Researcher: The target is an OmpR/PhoB-type domain-containing protein from Sphingobium sp.

Target sequence: MPLKVQRGRLMVMSEPWRTFWDGREIPLFGRMESRYLSLLLRFGEVGLGAFEMLLGEDTSARAVPVHMSRLRKALIGKPVKIENIHGWGYRLKMEDNP

Starting minibinder: NKLSPEDDSPDSPAFRKFVREMNKLASELLANALDEKERHRITDEAFRLIYEVKKLGMPVAYDELLDILAEAKERAREIRRRS

This is the structural model for those sequences.
């Protein structure tokens, strides 16, 4: 099923995977960053297992922090943070805007 | 274990069982909305169930379970914001 998830100024859609801030597309490295952001938008707090579920069988779990790092870089300058929940996963925090 | 396309429909007993299990987890999530450790434990259980239906090749159930969890997470988030 096609997906469209929005939280405040962030929106992700599937088919194809694209991410928008205030209606303007954010250039991301690939589809996996949009997929990871969709989990964070939908669920808020997401464990490592959920992100690993999206990886291919031959892909190391070490790819998760790589994708997360790329996603964080794409969000630089925006009032959004991806925080580590040590030992468990990640959460998305929408910061208050001036 | 053999699955038929009929198992991946809202009327099937297997589908209904998965939905009941996810609704139970959703209720537990709301009851424990202020308890970070419990929220994380319940979230892990929810995704294990979602992974199970994915492995069984049940895309309709998969989407339904994700929707149930997403709604529960939103309601739990509102509880935390107002506390």

Modeller: Every structure and binding outcome here is a prediction from a modelled interface, not a measurement.

Researcher: Would one anticipate the T43L variant to bind less well than its parent, the starting design?

Modeller: Yes, weaker binding is anticipated. T43, in the binder's second helix, rests against the target's W88. Leucine keeps that contact and also reaches the target's E45. Elsewhere, binder H40 gains a hydrogen bond to E45, binder Y62 meets target M53, and binder K73 shifts its hydrogen bond from the backbone of E45 to that of target F43. A bulky, nonpolar side chain may be awkward beside a carboxylate. Threonine stays.

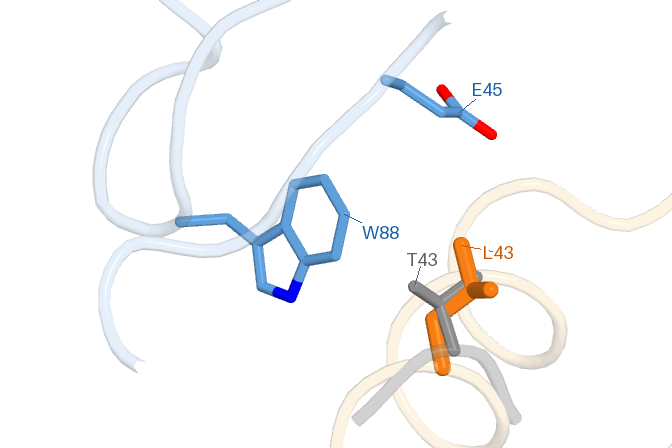
T43L beside target E45 and W88, with the old side chain gray, the new one orange and target residues blue. Each close-up shows one of several predicted models, with close polar atoms joined by dashes; a bond that most other predictions lack is treated as absent in the text.

Researcher: Is predicted binding gained or reduced with F47Y?

Modeller: Greatly reduced. F47, also in the second helix, nestles among the target's helical residues F43, A50 and M53. With tyrosine, no reliable binding arrangement emerges. The only addition is a hydroxyl, which this nonpolar patch may have neither room nor a partner for.

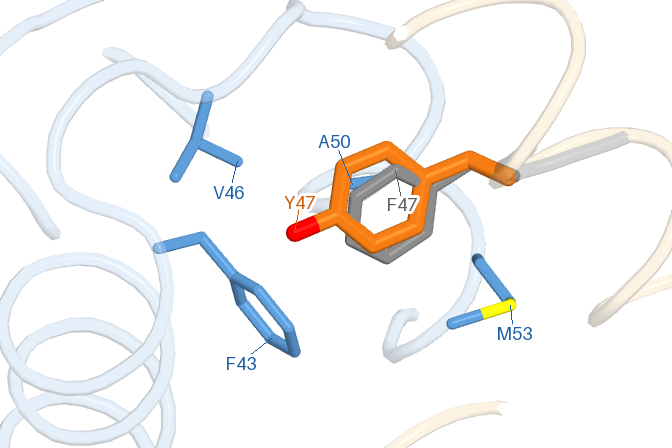
F47Y laid onto the parent's pose, near target F43, A50 and M53.

Researcher: Is L66E likely to make the binder stickier?

Modeller: No, it is predicted to be far less sticky. L66, in the binder's third helix, lies against target F43, and the glutamate variant has no dependable placement. Burying a charge against an aromatic ring is probably too costly.

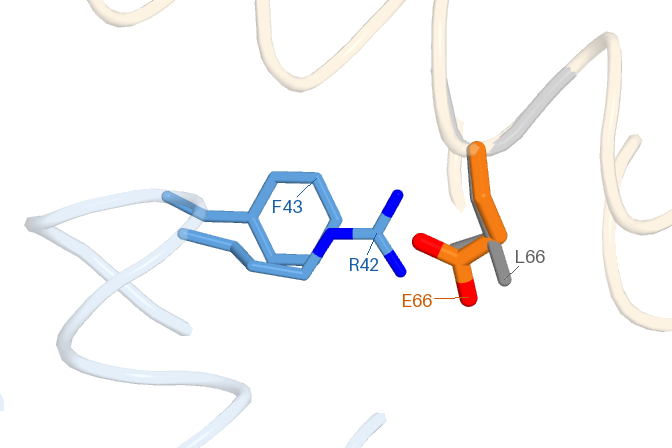
L66E overlaid on the parent's pose, with target R42 and F43.

Researcher: Should we expect L69R to bind less well than the parent?

Modeller: Yes, much weaker binding is expected. Binder L69, a helical turn further along, also touches target F43. With arginine, how the proteins meet becomes uncertain. A long, charged side chain seems ill suited to this hydrophobic cluster.

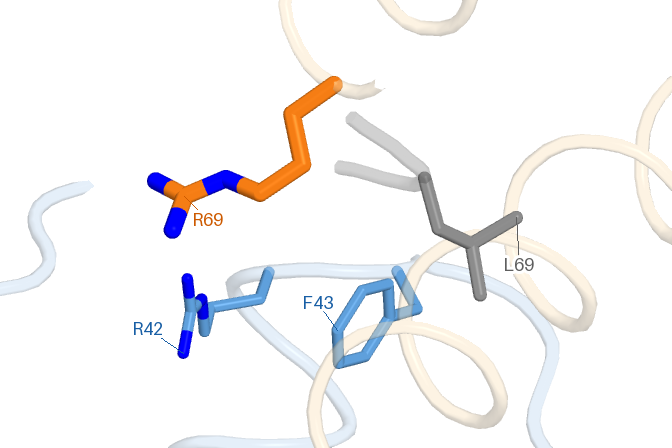
L69R placed on the parent's pose, beside target R42 and F43.

Researcher: Does L66M gain or lose binding in the model?

Modeller: It gains in predicted binding. Methionine keeps leucine's contact with target F43, and binder Y62 now settles against target M53. Unlike glutamate, methionine preserves the nonpolar surface, and its flexible, unbranched chain may fit more snugly. The Y62 contact also appears with T43L, so it is no guarantee of improvement. L66M becomes the parent.

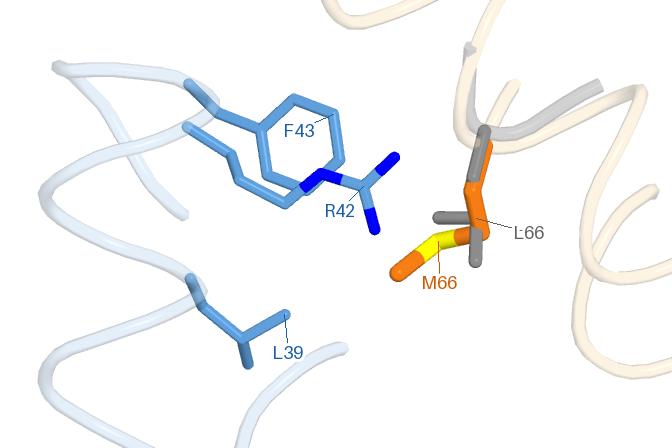
L66M next to target L39, R42 and F43.

Researcher: With M66 in place, is F47Y likely to make the binder stickier?

Modeller: No, again likely far less sticky. Phenylalanine still contacts target F43, A50 and M53 in this parent, while tyrosine leaves the complex poorly defined. Methionine evidently does not help accommodate the hydroxyl.

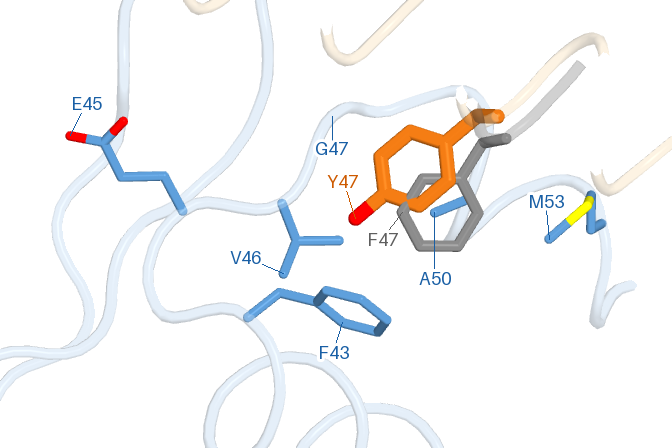
F47Y among target F43, E45, A50 and M53.

Researcher: Would one anticipate weaker binding from L3A?

Modeller: No, comparable binding is anticipated. Position 3 lies in a loop near the binder's N-terminus, and neither leucine nor alanine makes lasting contact with the target, which probably explains the indifference. The parent keeps leucine.

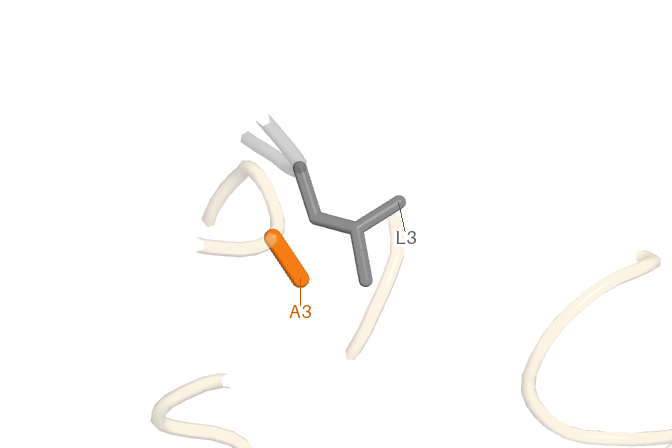
L3A, with no target residue close enough to be drawn.

Researcher: Is modelled binding gained or reduced with F47V?

Modeller: Sharply reduced in the prediction, with no trustworthy docking. Valine is nonpolar, but probably too short to span target F43, A50 and M53 as the ring does. It is also less comfortable in a helix. Hydrophobicity alone seems insufficient here.

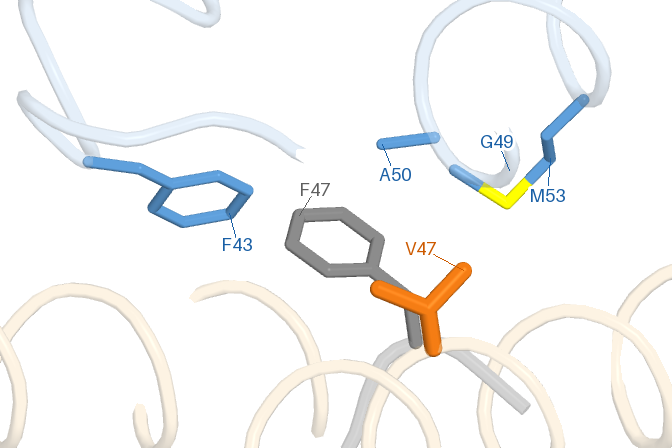
F47V near target F43, A50 and M53.

Researcher: Is F47R likely to be stickier?

Modeller: No, likely much less sticky, and again the binder finds no convincing position. Arginine has length, but brings charge to the patch that phenylalanine covers. Together, the substitutions at 47 suggest a need for both the ring's shape and its nonpolar character.

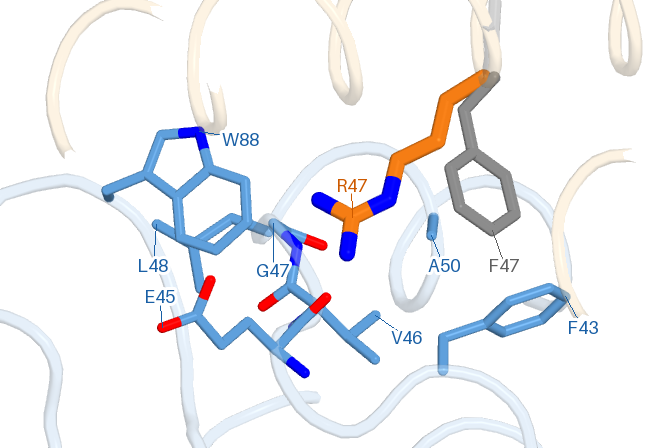
F47R superimposed on the parent's pose, with target residues including F43, E45, A50 and W88.

Researcher: Would you expect D44E to bind less well than the parent?

Modeller: Yes, far weaker binding is expected. D44, in the binder's second helix, both hydrogen-bonds to target W88 and leans against it. Glutamate does the same, so the contacts don't explain the loss. Its extra methylene might strain the geometry, but that is conjecture.

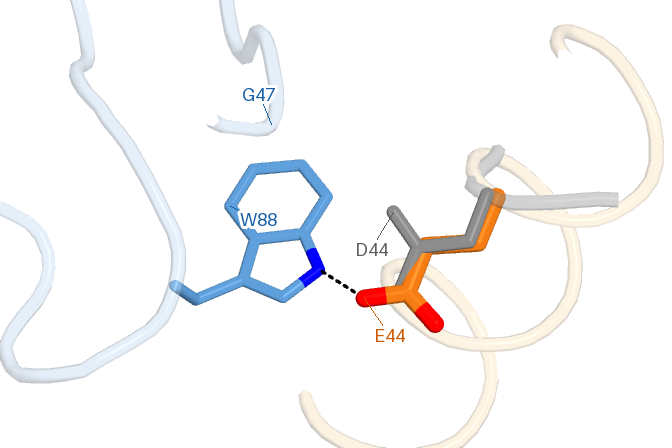
D44E beside target G47 and W88.

Researcher: Is predicted binding gained or reduced with R77I?

Modeller: Reduced. R77, late in the binder's third helix, sits near the like-charged target R7 but also hydrogen-bonds to the backbone of target F43. Isoleucine makes no persistent target contact. Losing the bond may cost more than relieving the repulsion saves.

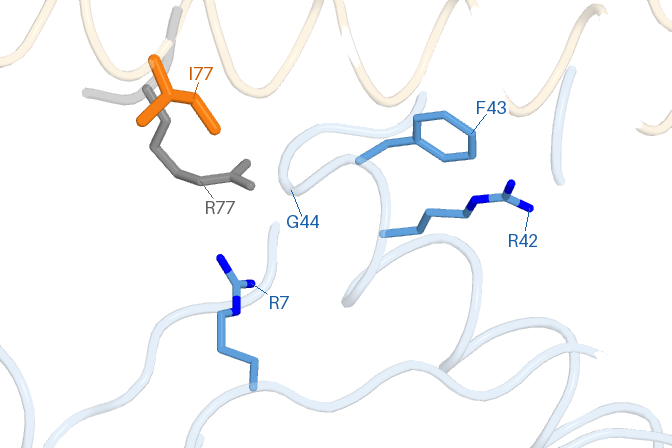
R77I with target R7, R42, F43 and G44.

Researcher: Is E74D likely to make the binder stickier?

Modeller: No, likely less sticky. E74, in the binder's third helix, forms a salt bridge with R7 on a target strand. Aspartate only grazes target R7 and R42. It has the same charge, but apparently lacks the reach.

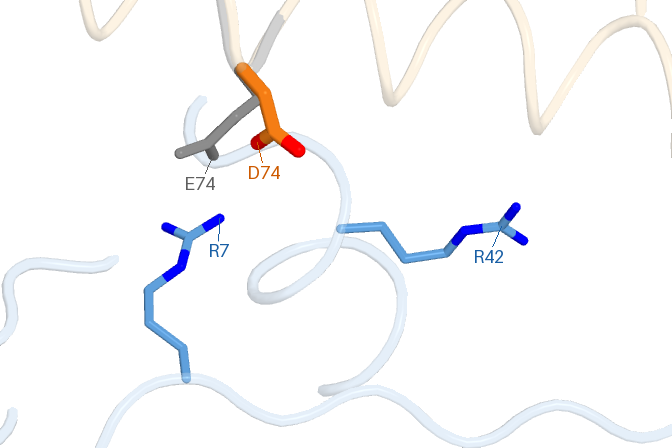
E74D near target R7 and R42.

Researcher: Would one anticipate H40N to weaken binding?

Modeller: Yes, a large loss is anticipated. H40, in the binder's second helix, lies against the target's strand residues I85 and W88. With asparagine the binder docks differently, and position 40 merely brushes target R31 and R35. A small amide probably cannot replace the ring's flat packing surface.

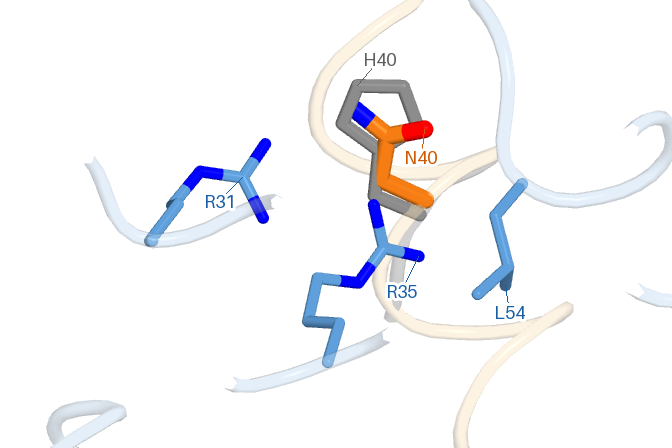
H40N with the old binder laid onto the new pose, near target R31, R35 and L54.

Researcher: Does L69Q gain or lose predicted binding?

Modeller: It loses heavily. In place of leucine's contact with target F43, there is no credible complex. Glutamine is uncharged yet fares badly, as arginine does, suggesting that polarity itself is unwelcome at 69.

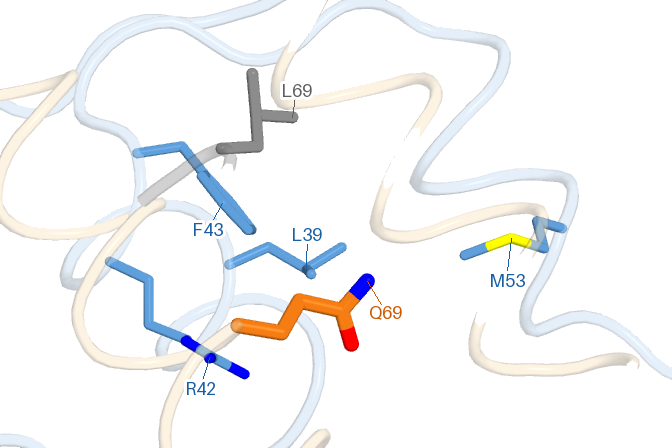
L69Q set onto the parent's pose, with target L39, R42, F43 and M53.

Researcher: Is K54P likely to be stickier?

Modeller: No, likely far less sticky. Binder K54 rests on target M53, presumably through its hydrocarbon stem. The proline variant adopts another orientation, with position 54 just skimming target R42. Proline lacks a backbone NH and may distort the second helix, so this says little about the need for lysine itself.

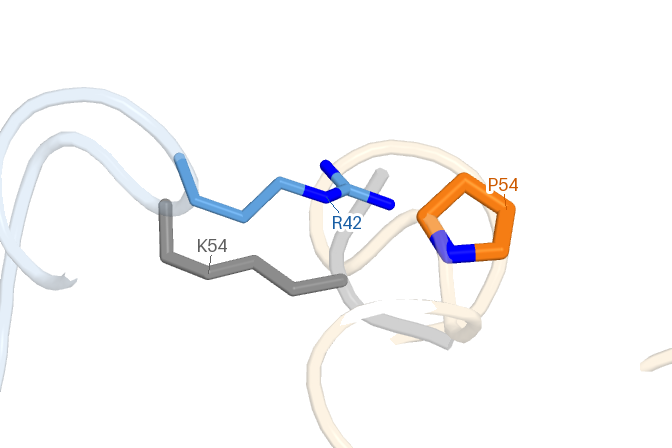
K54P beside target R42, with the old binder laid onto the new pose.

Researcher: Would one anticipate K73A to bind less well than the parent?

Modeller: No, one would anticipate better binding. K73, in the binder's third helix, touches target F43 and hydrogen-bonds to the backbone of target E45. Alanine gives up that bond but keeps the F43 contact. It favors helices and may spare the cost of immobilizing and partly burying a lysine, though the contacts alone don't explain the gain. K73A is carried forward.

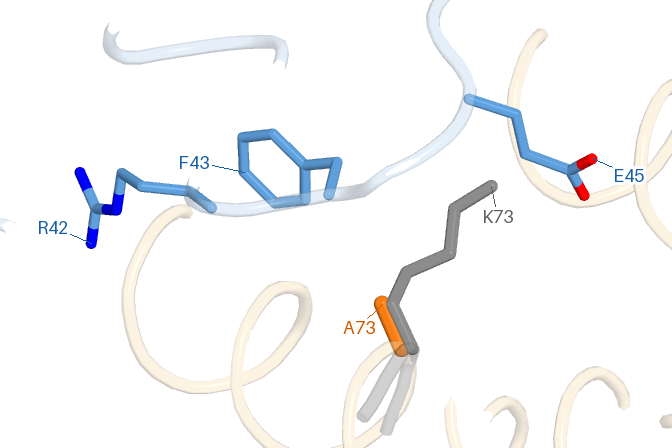
K73A next to target R42, F43 and E45.

Researcher: Which design is best overall?

Modeller: L66M/K73A, which has a confidently modelled interface and is predicted to bind far better than the starting design.

Final sequence: NKLSPEDDSPDSPAFRKFVREMNKLASELLANALDEKERHRITDEAFRLIYEVKKLGMPVAYDELMDILAEAAERAREIRRRS

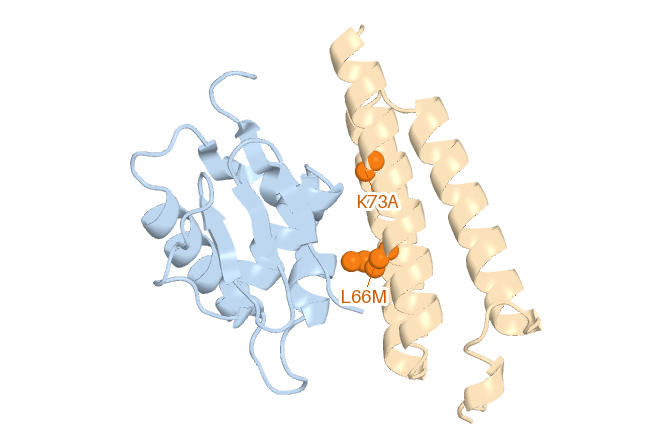
The final complex, with the target pale blue, the binder pale orange and the L66M and K73A side chains as orange spheres.

Researcher: What does this target want from a binder?

Modeller: The predictions favor nonpolar cover for target F43: phenylalanine at binder position 47, methionine at 66, leucine at 69 and alanine at 73, alongside A70. Binder F47 also covers target A50 and M53, and binder I50, Y51, K54 and Y62 join it around M53. At target W88, they favor the binder's H40 ring, compact T43 and short, hydrogen-bonding D44.

Around the edges, they favor a glutamate at 74 that reaches target R7, and an arginine at 77 that bonds to the target backbone. Binder E36, R39 and D67 form salt bridges with target R91, E45 and R42 respectively, though their importance is untested.

The predictions argue against polar or charged replacements at 47, 66 and 69, a smaller side chain at 47, and proline in the second helix. Even conservative substitutions such as F47Y, D44E and E74D weaken predicted binding, so shape and length appear to matter along with chemical class.